Engineer: What surface does this nanobody cover on its target, an Rrf2 family protein from Lactococcus?

Analyst: It covers a short helix, the neighboring loops and the end of the chain. Every structure and binding effect here is a model's prediction, not an experimental finding.

Engineer: The target sequence is: MPLSSRFTIALHILSLLGTKDKEKMTSQLMAASIGVNPVVVRKVLGHLKTADIITVKRGQGGASIAKTPENITYFDVYRAVEVVPKAGLFNFHNNPNPACVVGKNIHAILDDDLAHAQETFESFLKTKTIAQLLDKTNQYIQD

The starting nanobody is: QVQLQESGGGLVQAGGSLRLSCAASGNTKLLYLMGWYRQAPGKEREFVAAINTYGNTQYADSVKGRFTISRDNAKNTVYLQMNSLKPEDTAVYYCASIIFDYWGQGTQVTVSS

In silico complex, binder last:
């Protein structure tokens, strides 16, 4: 599953936990809301638990947001659902052709631009909080 | 606020079919995830099926392949087509707006052997 899908699924899960009684929000119901297989939801929940973004009570699968939503950034969520550590947005193709002058040097040509793009992406995510997500969700519902 | 009204319940022989309807009125933003639950006498209410506004569905294992949930967003109506009914399907069936915890009054389905 692409990283971007895991990230948006995680944000969807957190919005559900912030707007509904958590005792009734099973992984199957989350999957129904999101439109994915419950196995995918359970995997993402595991990542969020490991990162201490949610807690899970024993028994009926009660999950809740572990921290004040103001203290959880989109970047925290992005890092939590990253399956390959430090992979980022851009996957450099493996084994560029060393016999080609472009292939031989493609890292030197692109690395700075890709690093800057990655940093900009991460910096933006650090400015967004789960509290802001929940506020937007509540505003949308009330109108 | 949302009001939900179920219809279409009744008595049917095992192997038969019924189609339940759930008409919703009120704030349509609260109808994103709709579903059906059922409760047999002396048992806890259990999940049957759910559908989001885009048509993505989930089913309880006990009804997969026999029940089909659908919706008509223009009419704000959700349906449950129940085929190959068994006595074990006997219950009061409730329509729900799941995320926001709105419930209908229920419709009785009785499946005779």
């Amino acid at each position: 599953m692409p990283l971007s899908s895991r990230f948006t699924i995680a944000l969807h899960i957190l919005s559900l936990l912030g707007t509904k009684d958590k005792e009734k929000m099973t992984s199957q119901l989350m999957a129904a809301s999101i439109g994915v297989n419950p196995v995918v939801v359970r995997k993402v929940l595991g990542h969020l638990k490991t990162a201490d973004i949610i807690t899970v009570k024993r028994g009926q699968g009660g999950a809740s947001i572990a921290k004040t939503p103001e203290n959880i950034t989109y970047f925290d969520v992005y890092r939590a659902v990253e399956v390959v550590p430090k992979a980022g947005l851009f996957n450099f193709h493996n084994n560029p052709n060393p016999a080609c002058v472009v292939g031989k040097n493609i890292h030197a040509i692109l690395d700075d631009d890709l690093a800057h793009a990655q940093e900009t992406f991460e910096s933006f995510l650090k400015t967004k909080t789960i509290a802001q997500l929940l506020d937007k969700t509540n505003q949308y519902i009330q109108d | 606020q949302v009001q939900l009204q179920e219809s279409g319940g009744g008595l049917v022989q095992a192997g038969g079919s019924l189609r339940l309807s759930c008409a919703a009125s009120g704030n349509t933003k609260l109808l994103y995830l709709m579903g059906w639950y059922r409760q047999a006498p002396g048992k806890e209410r259990e999940f049957v099926a759910a559908i989001n506004t885009y048509g993505n569905t989930q089913y309880a294992d006990s009804v997969k392949g026999r029940f089909t949930i659908s919706r008509d967003n223009a009419k704000n109506t959700v349906y449950l087509q129940m085929n190959s009914l068994k006595p074990e399907d006997t219950a009061v069936y409730y329509c729900a707006s799941i995320i926001f915890d709105y419930w209908g009054q229920g419709t009785q389905v009785t499946v005779s052997s």

Numbering runs sequentially along each chain, with no antibody scheme. Round one makes I98L and F100Y in CDR3, where I98 rests on the target's L29 and F100 on its I141. Is binding increased, decreased or unchanged?

Analyst: Decreased, in the prediction. The pair yields no reliable binding position, so neither the shifted branch nor the added hydroxyl can be blamed individually. The starting design remains the current lead.

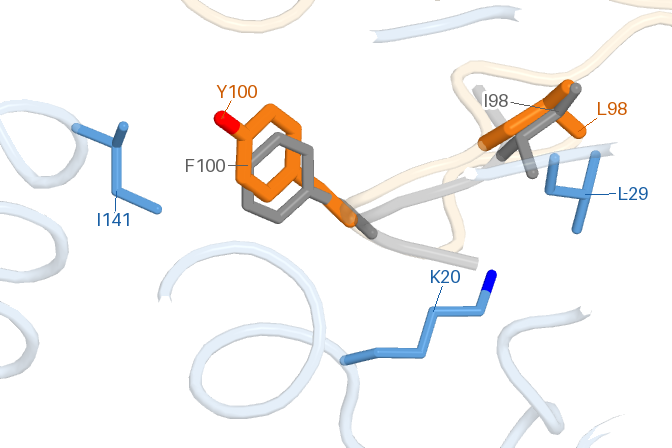
I98L and F100Y near the target's K20, L29 and I141, with old side chains gray, new ones orange and target residues blue. Here and below, any dashes link polar atoms that lie close in one sampled model; a bond that most other predictions lack is treated as absent in the text.

Engineer: In CDR1, N27 hydrogen-bonds to the backbone of the target's I141. Would you expect N27S to loosen the hold?

Analyst: Yes, the modelled hold loosens, and the change is dropped. The placement becomes uncertain; perhaps serine is too short to reach that backbone.

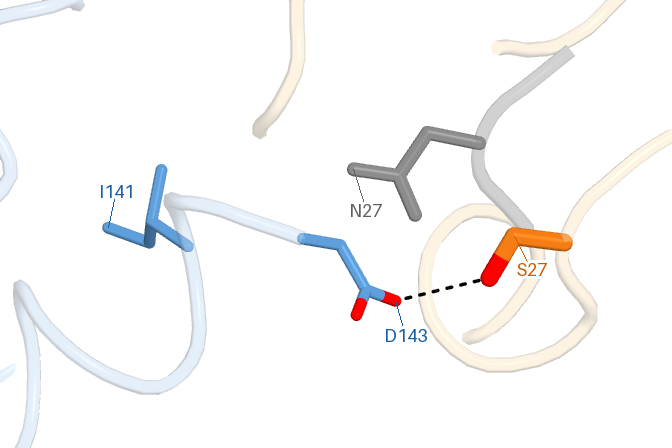
N27S beside the target's I141 and D143.

Engineer: D101 in CDR3 forms a salt bridge with the target's K24. Does binding rise after D101G?

Analyst: Yes, predicted binding rises sharply, making this the current lead. G101 has no lasting contact, but the binder's F100 now also touches the target's T19. Glycine may let the loop settle in a way worth more than the salt bridge.

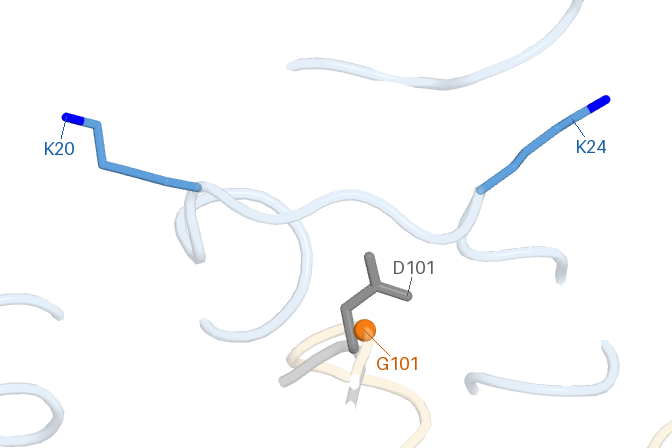
D101G with the target's K20 and K24.

Engineer: Next come K29R in CDR1 and Q58S in CDR2. K29 lies against the target's Y140, I141 and D143, bonding to the backbones of Y140 and D143. Q58 covers its Q28, A31, A32 and P38. What happens to binding?

Analyst: It is predicted to deteriorate badly, so neither is kept. R29 holds only Y140, while S58 bonds to Q28 and touches A32 but leaves A31 and P38. Lost coverage may explain it, though both positions give up contacts.

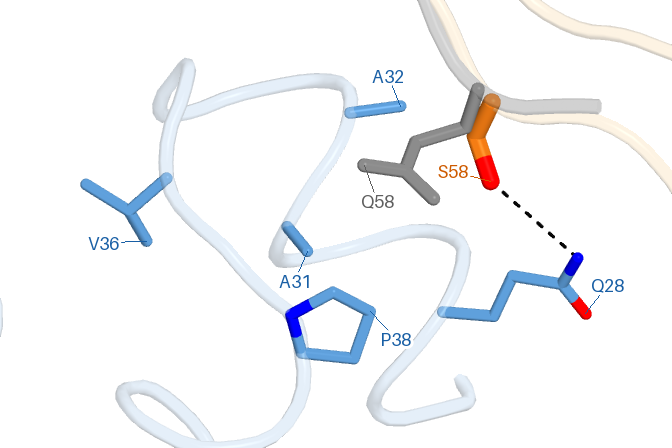
Q58S with the target's Q28, A31, A32 and P38.

Engineer: Now K29R comes with F100R, replacing the CDR3 ring that sits on the target's T19 and I141. A help, a hindrance or neither?

Analyst: A predicted help, and both enter the current lead. R29 bonds to the backbones of the target's Y140 and Q142. R100 forms a salt bridge with its D21, and both touches I141 and bonds to its backbone. The binder's Q1 and Y102 gain bonds to the target's D143, and I99 meets I141. Arginine's long stem and charged tip seem suited to this greasy and acidic patch, though neither change gets sole credit.

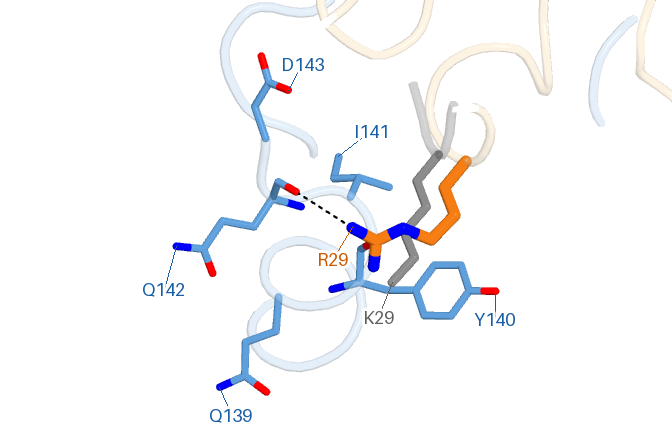
K29R beside the target's Y140, I141, Q142 and D143.

Engineer: In CDR3, I98 touches the target's L29, and Y102 leans on and bonds to its D143. How would you classify binding with I98T and Y102F?

Analyst: Decreased, as computed, so the current lead stands. T98 lies against the target's E23 with a backbone-to-backbone bond, while F102 only grazes D143. Losing the tyrosine hydroxyl or the nonpolar contact with L29 could each be costly.

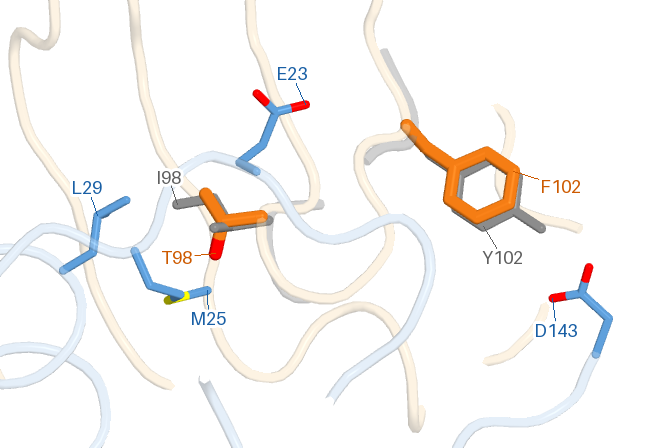
I98T and Y102F with the target's E23, L29 and D143.

Engineer: L33 in CDR1 sits against the target's A32 and S33. Would L33I loosen the hold?

Analyst: Yes, the predicted hold is much looser, and leucine stays. I33 touches the same residues, though the binder's R29 loses its bond to the target's Q142. The contacts hardly explain so large a drop; branching nearer the backbone may fit poorly.

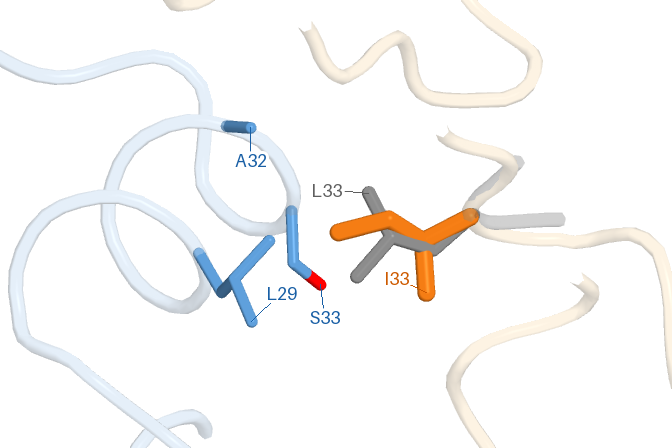
L33I against the target's L29, A32 and S33.

Engineer: In CDR2, N52 touches the target's S33 and bonds to the backbones of A32 and S33, while N56 lies on its G35. Does binding rise with N52R and N56Y?

Analyst: No, it falls steeply in the model, and both are discarded. No dependable arrangement emerges. Bulky replacements may not fit where small amides approach the target's backbone so closely.

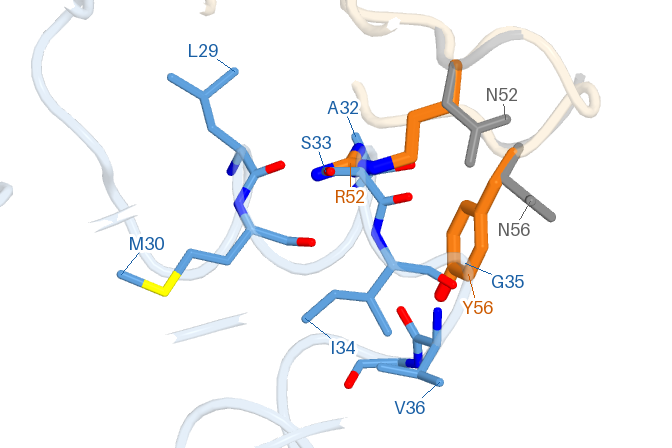
N52R and N56Y, laid onto the earlier design's pose, near the target's A32, S33 and G35.

Engineer: What happens with L33F and I98V, where the old side chains meet the target's A32 and S33, and its L29, respectively?

Analyst: Predicted binding deteriorates greatly, and the current lead is unchanged. The binder has no clear placement. Enlarging one side chain while trimming the other may spoil the fit along the helix, but this round cannot separate them.

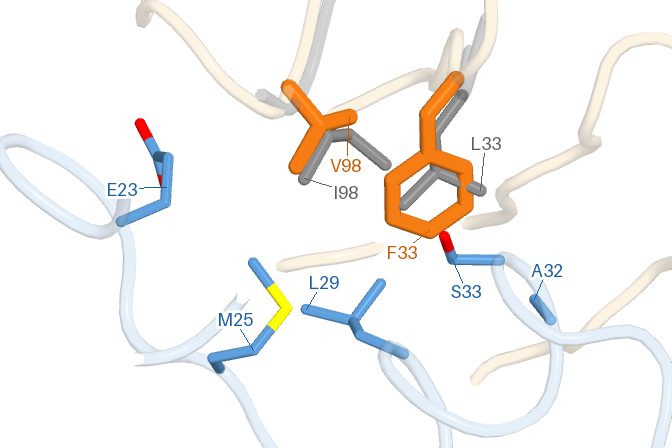
L33F and I98V with the target's L29, A32 and S33.

Engineer: I99 in CDR3 rests on the target's I141. What is your verdict on I99Y?

Analyst: A major predicted hindrance, so it is not kept. The model cannot place the complex with confidence. A rigid ring with a polar tip may be too much for this space.

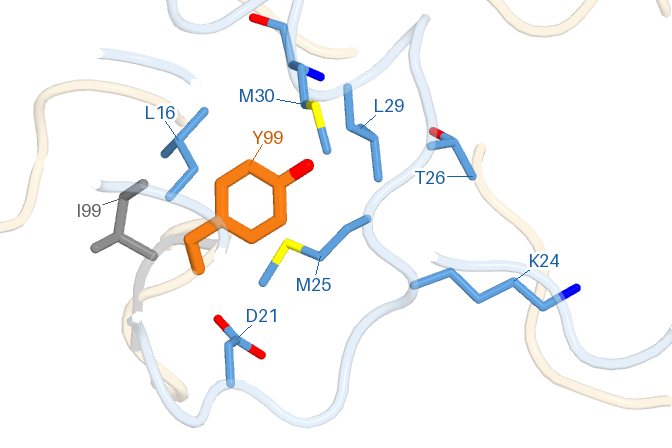
I99Y among the target's L16, D21, M25 and L29.

Engineer: L30 in CDR1 touches the target's I141 and D143, and N52 bonds to its backbone at A32 and S33. Do L30D and N52I leave binding increased, decreased or unchanged?

Analyst: Greatly decreased, by prediction, and both are dropped. With no trustworthy structure, the reasons are guesses: aspartate could repel the target's D143, and isoleucine's side chain cannot make asparagine's hydrogen bonds.

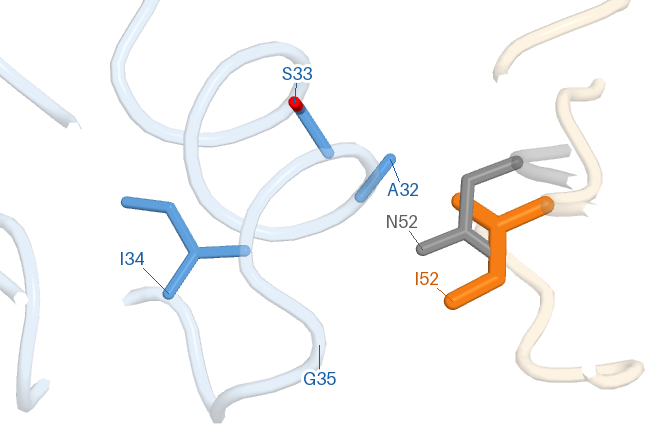
N52I beside the target's A32, S33 and G35.

Engineer: Take L33G with I98L, again replacing contacts with the target's A32, S33 and L29. Would you expect a looser hold?

Analyst: Yes, a far looser one is predicted, so the current lead stays. The placement is unresolved. Glycine probably leaves a gap against the helix, although I98L may contribute.

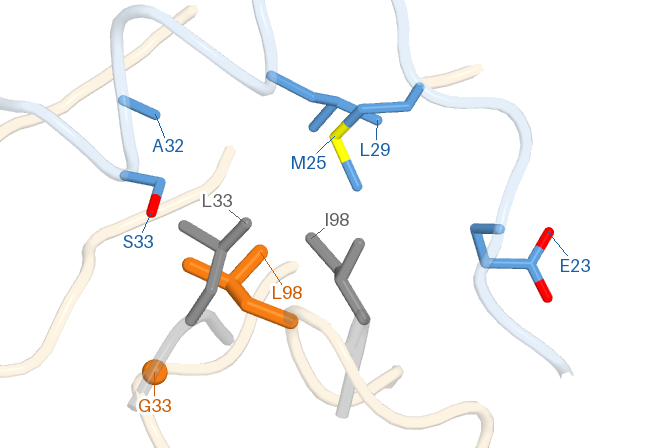
I98L and L33G, laid onto the earlier design's pose, near the target's L29, A32 and S33.

Engineer: Does binding rise with L33F alone, replacing the leucine on the target's A32 and S33?

Analyst: No, computed binding falls heavily, and leucine is retained. F33 keeps both contacts and adds the target's M25 and L29, but the binder's Y32 no longer rests on S33. Since isoleucine also fares badly, exact shape seems to matter more than added contact.

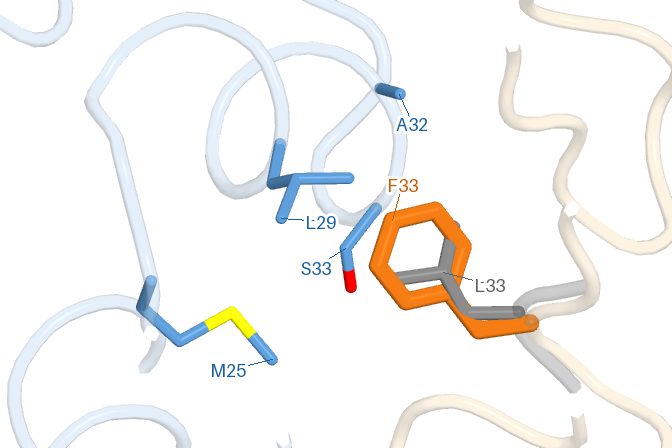
L33F with the target's M25, L29, A32 and S33.

Engineer: R100 pairs with the target's D21 and holds I141 through packing and a backbone bond. What happens with R100S?

Analyst: Binding is expected to deteriorate, so arginine stays. S100 merely brushes D21, and the binder's I99 shifts from the target's I141 to its L16 and T19. Serine probably lacks the reach to span the loop and the chain's end.

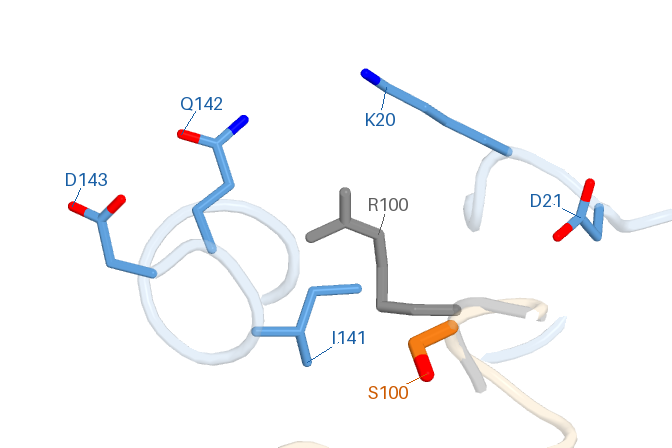
R100S with the target's K20, D21 and I141.

Engineer: T53 in CDR2 has no persistent target contact, and I99 touches the target's I141. Are T53I and I99L a help, a hindrance or neither?

Analyst: A help, in the prediction, and both join the current lead. I53 still makes no regular contact. L99 lightly skims the target's L16, T19 through K22, M25 and I141, while the binder's R100 gains a bond to the backbone of the target's K20. Leucine may seat the loop better, but an indirect effect of T53I is possible.

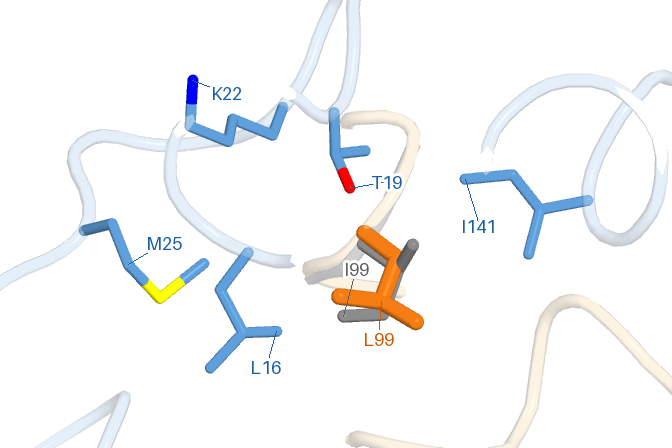
I99L among the target's L16, T19, K22, M25 and I141.

Engineer: Which design is best overall?

Analyst: That one, carrying K29R, T53I, I99L, F100R and D101G. It has a confidently modelled interface and is predicted to bind far better than the start. Its sequence is: QVQLQESGGGLVQAGGSLRLSCAASGNTRLLYLMGWYRQAPGKEREFVAAINIYGNTQYADSVKGRFTISRDNAKNTVYLQMNSLKPEDTAVYYCASILRGYWGQGTQVTVSS

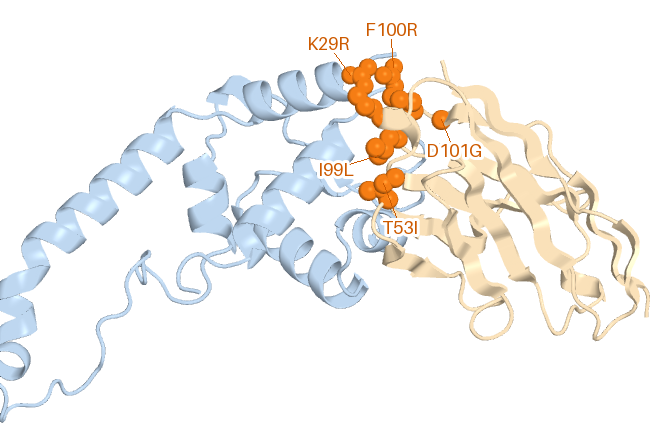
The final complex, with the target pale blue, the binder pale orange and side chains that differ from the start as orange spheres.

Engineer: So what does this target want from a binder?

Analyst: Along the target's Q28 to P38 stretch, the predictions favor a close fit: leucine at binder position 33, asparagines at 52 and 56, and glutamine at 58, alongside Y32, F47 and Y59. Isoleucine remains the choice at 98, against the target's E23 and L29. At the target's Y140 to D143, they favor the binder's R29 and Y102 for hydrogen bonds and L30 for nonpolar contact. In CDR3 they favor leucine at 99, an arginine at 100 spanning the target's K20 and I141, and glycine at 101, even at the cost of a salt bridge.

They disfavor isoleucine or phenylalanine at binder position 33, tyrosine at 99, and serine at 27 or 100. Less certainly, because these changes come only in pairs, they argue against an acid at 30, bulk at 52 and 56, shortening 58, replacing I98 and removing the hydroxyl at 102.